Reading a nanobody interface one design at a time

The target is a bacterial molybdopterin synthase sulfur carrier subunit: MFNVTVEYFASLREQSGVDQEQVQVRARNYLELYRELQSKHGFDLDAAHVQVAVNDEFTLMSHPVQEGVRVVFIPPIAGG

The starting binder is a nanobody: QVQLVESGGGLVQAGGSLRLSCAASRSDIYVLRMGWYRQAPGKQRELVADITRRGKINYADSVKGRFTIARDNAKNTAYLQMNSLKPEDTAVYYCNANLIDDYARELWGQGTQVTVSS

Co-folded model of the target and the binder:
């Protein structure tokens, strides 16, 4: 179990209805984390189109989740 | 495409001040980090200052106390206030950003000359 803070940007913020949340998760990596939160909030966007930043660094979705990190999921730009 | 639009710079006497600005050409993208590097003739490019979206700041030791970096996240714009300028601050200053447009990437501005005369 990991305690993490998840921040949402753009359409993901709109779909979740929150700017950020504290969650306790068993996800092993950020791909699994995204999919868990996608199921919780009903995000339309496939993980393949979402970037992740962890503690102010761009991070691969395959990287292991660590306790206490701040995670930002960032969708691609609209219309662009 | 996203571009970094730089402004400021120029010629100034020692002890003077200049303010550099750098704006991403779109405000609807996530800009993780913005900052400046500088390169003087015959020297390697070096970090001057950067700032993250959440406000974490780094300064090169040579500019601490003289330079101040800030950013406006709503405009994806960073500002570098350069005070107490010295001849050794003479360099081309390059805006640098880590951002997401279609994918995560690093982007560089074309550079702004800063010349500090004795």
């Amino acid at each position: 179990m990991f305690n993490v803070t998840v921040e949402y940007f753009a359409s993901l913020r709109e779909q979740s209805g929150v700017d950020q949340e504290q969650v306790q998760v068993r996800a092993r990596n950020y791909l699994e984390l995204y999919r868990e939160l996608q199921s919780k909030h009903g995000f339309d966007l496939d993980a393949a189109h979402v970037q992740v930043a962890v503690n102010d660094e761009f991070t691969l979705m395959s990287h292991p989740v660590q306790e206490g990190v701040r995670v930002v999921f960032i969708p691609p730009i609209a219309g662009g | 495409q996203v571009q970094l639009v730089e402004s400021g710079g120029g010629l100034v006497q020692a002890g003077g001040s200049l303010r550099l600005s750098c704006a991403a050409s779109r405000s609807d993208i996530y800009v993780l980090r913005m900052g400046w590097y500088r390169q003087a003739p015959g020297k390697q490019r070096e970090l001057v200052a950067d700032i993250t979206r959440r406000g974490k700041i780094n300064y090169a030791d040579s500019v601490k106390g003289r330079f101040t970096i800030a950013r406006d996240n709503a405009k994806n714009t960073a500002y570098l206030q350069m005070n107490s300028l010295k001849p050794e601050d003479t360099a081309v200053y390059y805006c640098n950003a880590n951002l997401i447009d279609d994918y995560a990437r690093e982007l560089w501005g074309q550079g702004t000359q800063v010349t500090v005369s004795s």

The site combines target strand residues E7, Q51, A53, R70, V72 and I74 with loop residues F9, A10, N55, D56, E57, F58, I77 and A78. The binder reaches it through its three variable loops, CDR1, CDR2 and CDR3. Numbering runs sequentially along each chain and follows no antibody scheme.

All structures and binding outcomes here are computed predictions, and none has been measured. Mutations are always in the binder, and each design is compared with the parent, the best design so far.

Design 1 makes D28N and R54A. In CDR1, D28 grazes target F9 and I77. In CDR2, R54 forms a salt bridge with target E7 and lies against the like-charged R70. Does the variant retain, exceed or fall short of the parent's binding?

Result: It is predicted to fall short, with no reliable pose. Alanine gives up the salt bridge and most of the side chain, which may matter, but D28N could also contribute.

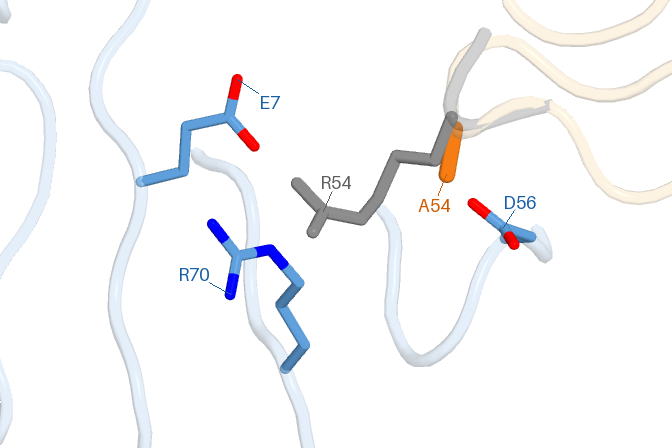
R54A laid onto the parent's pose near target E7, D56 and R70, with the old side chain gray, the new one orange and target residues blue. Each close-up shows one of several predicted models, with close polar atoms joined by dashes; the discussion ignores those that don't recur across predictions.

Design 2 pairs D28Q, at that lightly touching CDR1 position, with I100L in CDR3, where isoleucine rests on target Q51, F58 and I74. What is the verdict?

Result: Detrimental in the prediction, and the binder has no dependable placement. Leucine branches differently and may fit this patch less well, though its effect cannot be separated from that of D28Q.

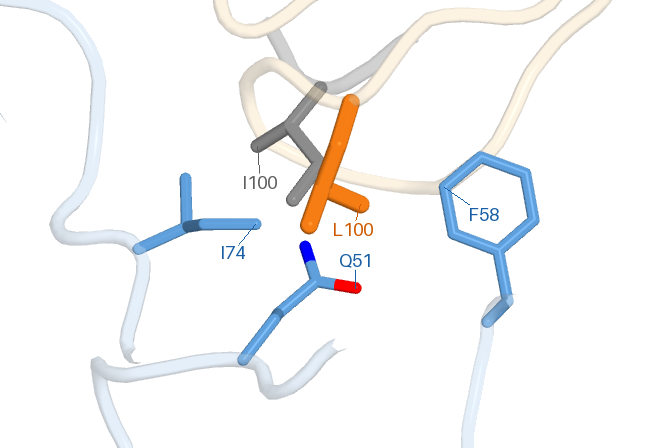
I100L beside target Q51, F58 and I74.

Design 3 changes CDR3 with Y103D, A104L and R105E. A104 touches target F58, while the other two have no steady contact. Is this bad news for binding?

Result: No, predicted binding rises, and this becomes the parent. L104 sits on F58 and D103 brushes it, while E105 stays clear. Binder D101 now meets target I77, D102 makes a backbone hydrogen bond to Q51, and L32 loses contact with E57. Leucine may cover the aromatic ring better than alanine, but the three mutations share the credit.

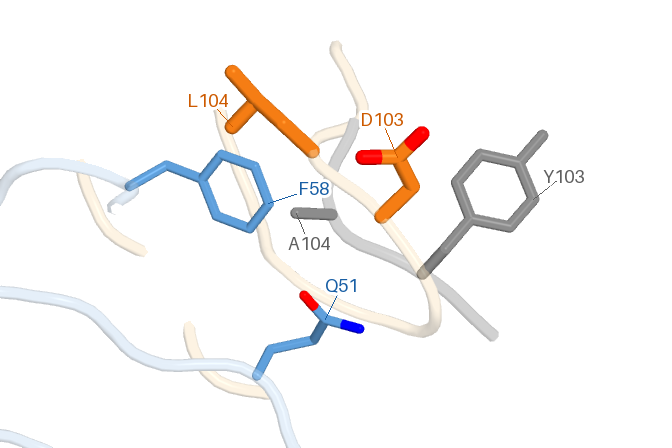
A104L and Y103D near target Q51 and F58.

Design 4 makes I29V in CDR1 and D101L in CDR3. Both old residues lean on target I77. Is this an upgrade?

Result: Yes, a predicted upgrade, and both mutations carry forward. V29 and L101 keep the I77 contact. Binder D28 joins them and hydrogen-bonds to the backbone of target A78, while T52 slips off D56. Replacing a charge with leucine beside a nonpolar residue is a plausible reason, although neither mutation is tried alone.

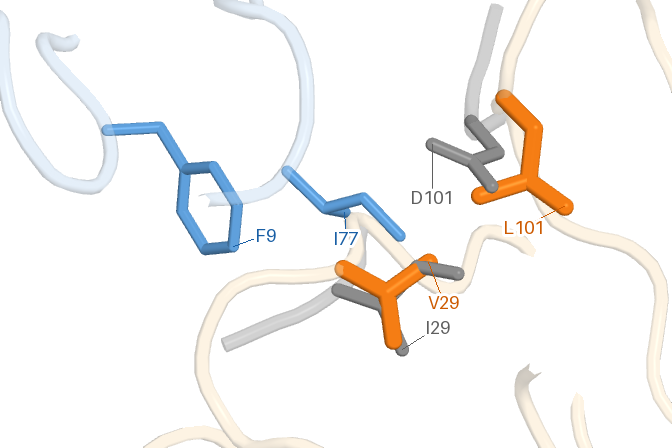
I29V and D101L near target F9 and I77.

Design 5 combines Y30I and L32H in CDR1 with I100N. Y30 covers target F9, V72 and I74, L32 touches D56, and I100 contacts Q51, F58 and I74. Would this be a step backward?

Result: Yes, predicted binding worsens greatly, and no convincing pose emerges. Losing a broad ring and making two nonpolar residues polar probably leaves the target's hydrophobic surface poorly covered.

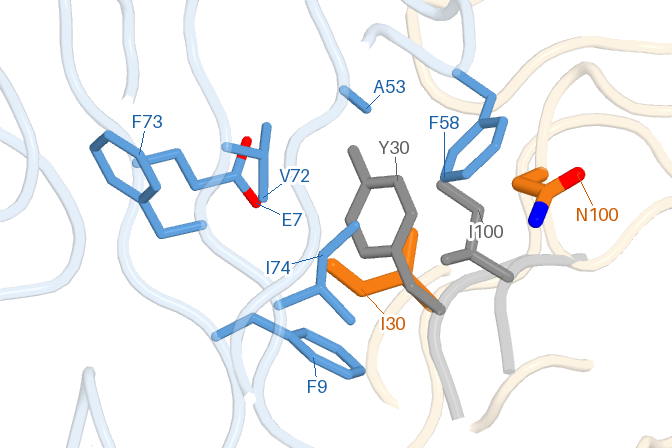
Y30I and I100N laid onto the parent's pose near target F9, F58, V72 and I74.

Design 6 makes R54Y alone. In the current parent, R54 rests against target D56 and R70 and has a backbone hydrogen bond to D56. Does tyrosine retain, exceed or fall short of the parent's binding?

Result: It roughly retains predicted binding, so the parent stays. Y54 still lies against D56 and R70, and a hydrogen bond to E7 replaces the one to D56. The position apparently does not require a positive charge.

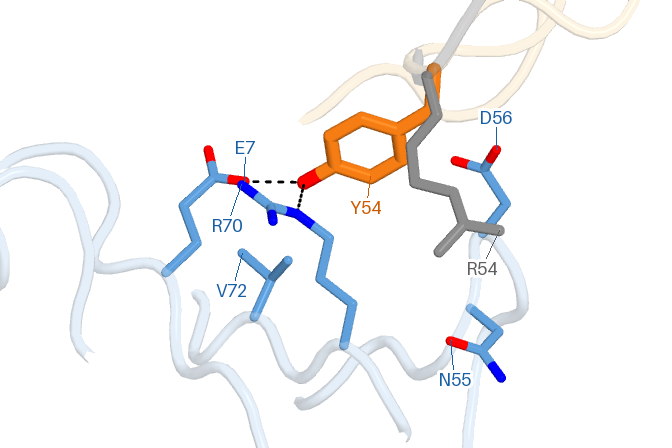
R54Y among target E7, N55, D56 and R70.

Design 7 makes R53K and R54W in CDR2 and D102I in CDR3. R53 grazes target E7, F9 and D56, R54 contacts D56 and R70, and D102 just reaches Q51. What is the verdict?

Result: Strongly detrimental to predicted binding. W54 keeps arginine's contacts and adds packing and a hydrogen bond with E7, while K53 and I102 touch only lightly. Binder Y30 also bonds to E7, and T52 returns to D56. However, binder R26 and D28 leave target I77, and D28 loses its bond to A78. Gains on one side of the site may come at the expense of the other.

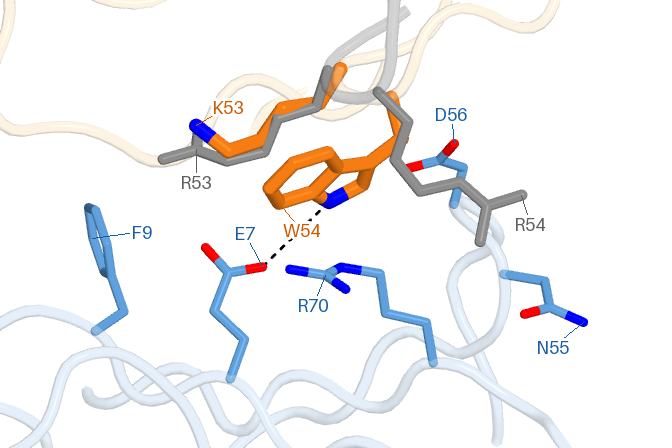
R54W and R53K near target E7, F9, D56 and R70.

Design 8 alters CDR1 with R26F, D28Q and Y30E. R26 and D28 each contact target I77 and hydrogen-bond to the A78 backbone, while Y30 covers F9, V72 and I74. Is this bad news for binding?

Result: Yes, predicted binding suffers badly, and the pose is uncertain. The phenylalanine side chain cannot hydrogen-bond, and glutamate brings a charge to a nonpolar patch. Either could be costly.

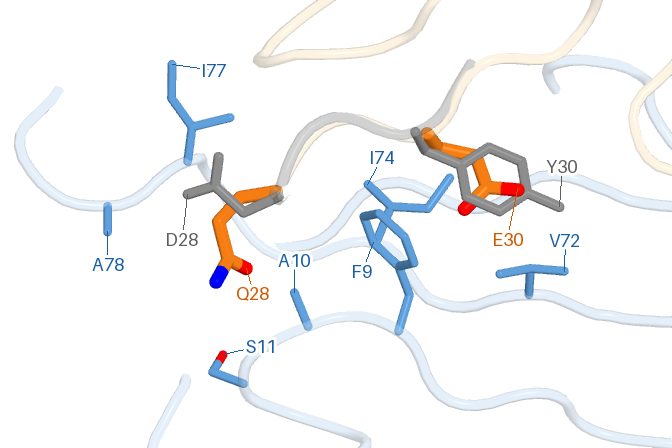
Y30E and D28Q laid onto the parent's pose near target F9, V72, I74, I77 and A78.

Design 9 makes Y30H, R53Y and D102G. Y30 lies on target F9, V72 and I74, whereas R53 only skims E7, F9 and D56, and D102 skims Q51. Is this an upgrade?

Result: No, a large predicted downgrade, with no trustworthy pose. Histidine is smaller and more polar than tyrosine and may cover the patch poorly. The other two mutations could add to the loss.

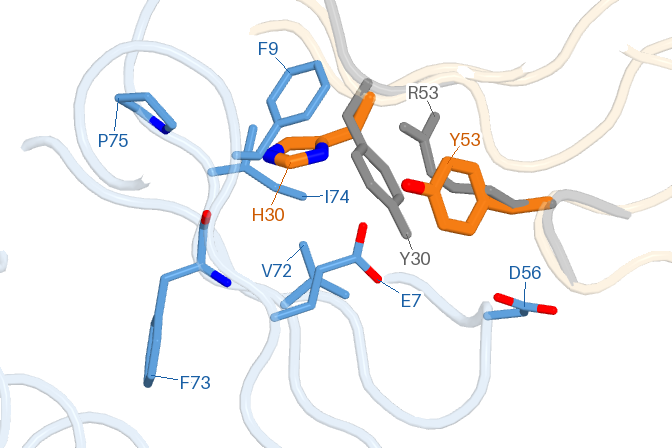
Y30H and R53Y laid onto the parent's pose near target E7, F9, D56, V72 and I74.

Design 10 makes R54L alone, replacing the arginine that contacts target D56 and R70. Would this be a step backward?

Result: No, a predicted step forward, and the new parent. L54 keeps those contacts and the backbone hydrogen bond to D56, and also reaches N55. Binder T52 settles onto D56 again. Leucine removes a positive charge near R70, but so does tyrosine, which brings no gain, so its compact shape probably matters too.

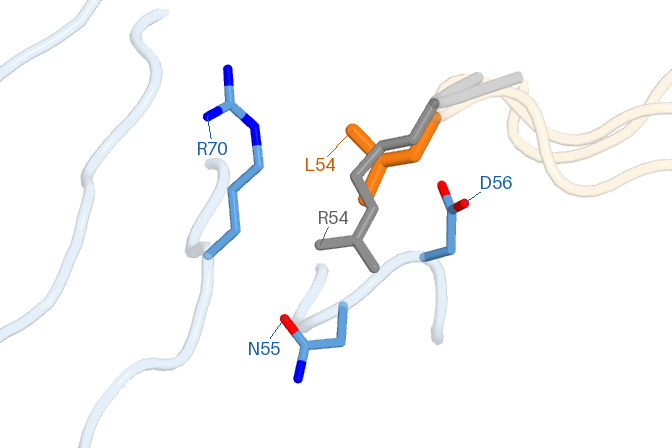
R54L against target N55, D56 and R70.

Design 11 makes V31I in CDR1 and L99I in CDR3. Neither old residue touches the target steadily. Does the variant retain, exceed or fall short of the parent's binding?

Result: It exceeds it in the prediction, and both mutations are kept. Neither isoleucine makes steady contact, so the contacts do not explain the gain. The pair might support the neighboring binder residues Y30 and I100.

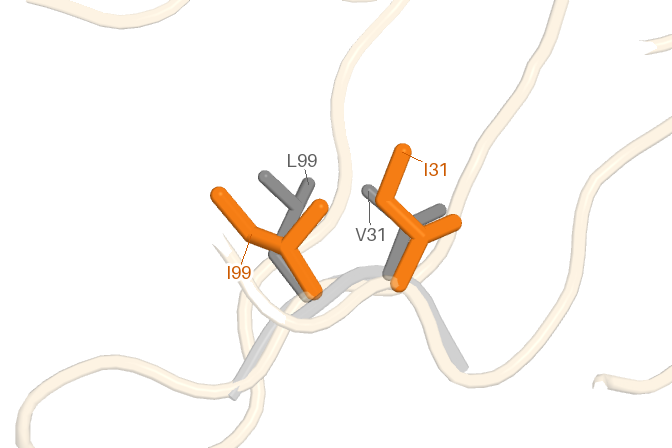
V31I and L99I, with no target residue close enough to be drawn.

Design 12 makes Y30F and L104F. Y30 now covers target F9, A53, V72 and I74, and L104 rests on F58. What is the verdict?

Result: Detrimental, as modelled. Both phenylalanines keep the same partners, and binder L32 regains target E57. Yet R26 and D28 come away from I77, and the bond from D28 to A78 disappears. Even conservative changes may shift the binder enough to loosen this edge.

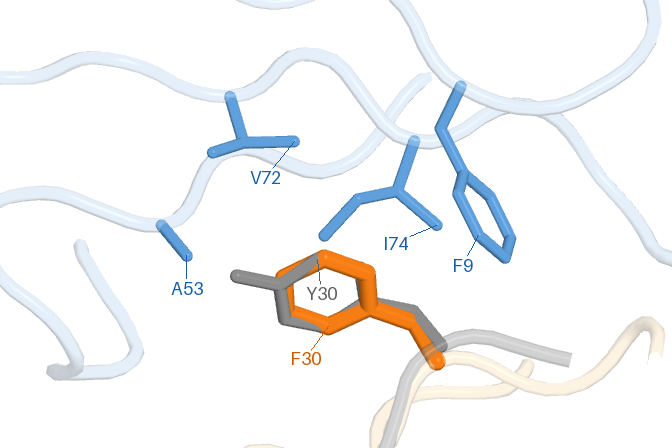
Y30F against target F9, A53, V72 and I74.

Design 13 makes L54R and L101G. L54 contacts target N55, D56 and R70, and L101 sits on I77. Is this bad news for binding?

Result: Yes, predicted binding suffers. R54 forms a salt bridge with E7 but again lies close to the positive R70. G101 hardly reaches Q51 and I77, and binder D28 loses its I77 contact. The salt bridge apparently cannot repay the loss of both leucines.

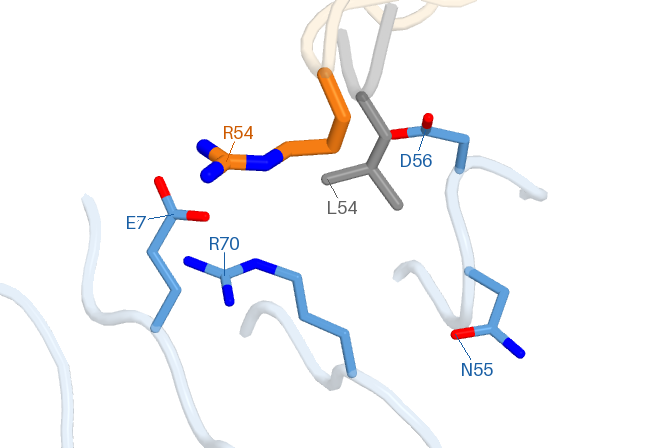
L54R near target E7, N55, D56 and R70.

Design 14 combines V29Y, L54R and E105P. V29 touches target I77, L54 lies against N55, D56 and R70, and E105 has no steady partner. Is this an upgrade?

Result: No, a steep predicted downgrade, without a reliable pose. Besides undoing the favorable leucine at 54, the design may crowd I77 with tyrosine or distort CDR3 with proline.

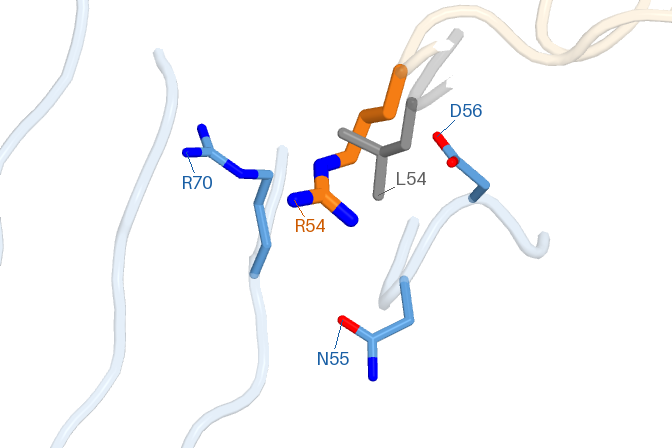
L54R beside target N55, D56 and R70.

Design 15 makes L54D alone, at the leucine that meets target N55, D56 and R70. Would this be a step backward?

Result: Yes, predicted binding worsens sharply, and the binder finds no clear placement. Although R70 could attract aspartate, the nearby target D56 and E7 probably repel it, and leucine's nonpolar surface is lost.

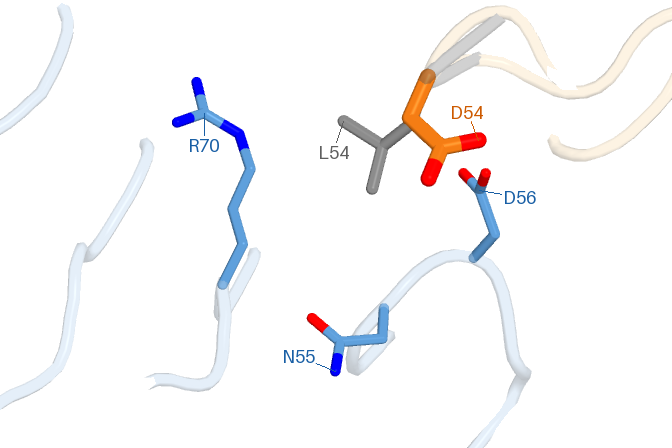
L54D laid onto the parent's pose near target N55, D56 and R70.

Design 16 makes V29A, L54F and L104F. V29 contacts target I77, L54 contacts N55, D56 and R70, and L104 contacts F58. Does the variant retain, exceed or fall short of the parent's binding?

Result: It is predicted to fall far short, with its pose in doubt. Alanine may leave a gap at I77, and the rings may fit less well than the leucines. No one mutation can be blamed.

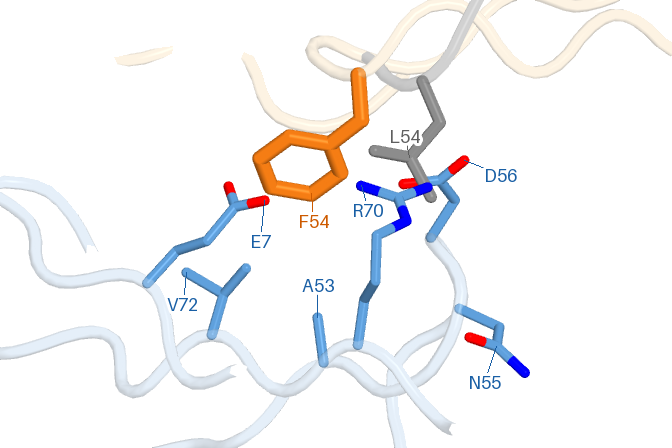
L54F near target E7, N55, D56 and R70.

Design 17 shortens two CDR3 residues with I100V and L101G. I100 rests on target Q51, F58 and I74, and L101 on I77. What is the verdict?

Result: Detrimental to predicted binding. V100 keeps all three partners, but G101 only brushes Q51, and binder D28 again leaves I77. Both designs with L101G lose that contact, suggesting that leucine helps hold the cluster together.

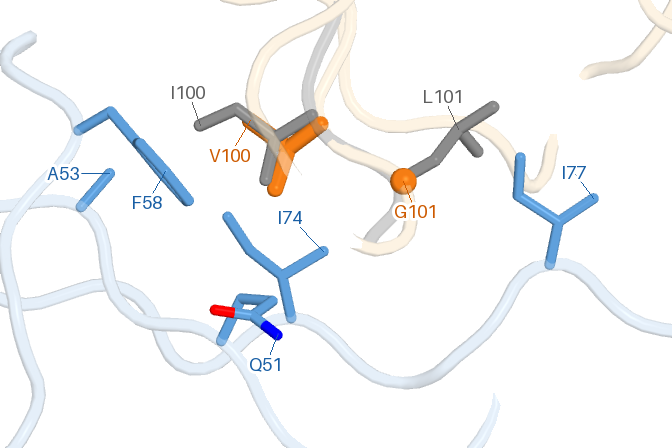
I100V and L101G near target Q51, F58, I74 and I77.

The best design overall is design 11, which carries I29V, V31I, R54L, L99I, D101L, Y103D, A104L and R105E. It is predicted to bind far better than the start, with a confidently modelled interface.

Its sequence is: QVQLVESGGGLVQAGGSLRLSCAASRSDVYILRMGWYRQAPGKQRELVADITRLGKINYADSVKGRFTIARDNAKNTAYLQMNSLKPEDTAVYYCNANIILDDLEELWGQGTQVTVSS

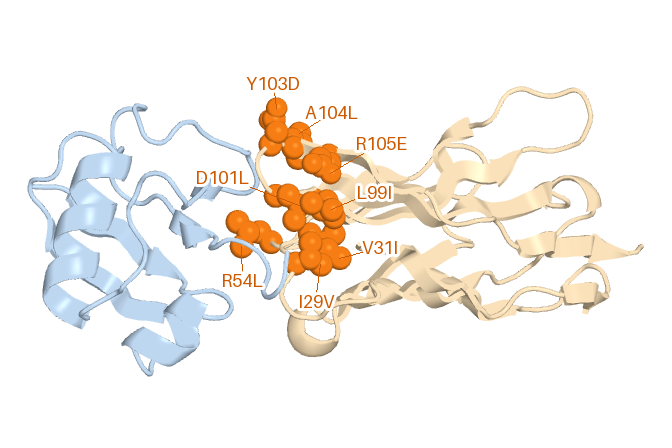
The final complex, with the target pale blue, the binder pale orange and side chains that differ from the start shown as orange spheres.

The predictions favor a binder that covers this target's nonpolar surface with well-fitted side chains. Binder Y30 spreads an aromatic ring over target F9, A53, V72 and I74, I100 spans Q51, F58 and I74, and L104 adds nonpolar contact with F58. Every design that replaces Y30 or I100 fares worse, though always with other mutations present. Target I77 is best served by nonpolar V29 and L101, alongside R26 and D28, which hydrogen-bond to the A78 backbone.

At the polar end of the site, the predictions favor leucine at binder position 54, against target N55, D56 and R70. Binder L32 and T52 also meet D56, T52 with a hydrogen bond, and R53 supplies the salt bridge to E7. The clearest thing to avoid is aspartate at 54. The combined mutations also argue against polar replacements at 30 and 100, glycine at 101, and changes that pull CDR1 away from target I77 and A78.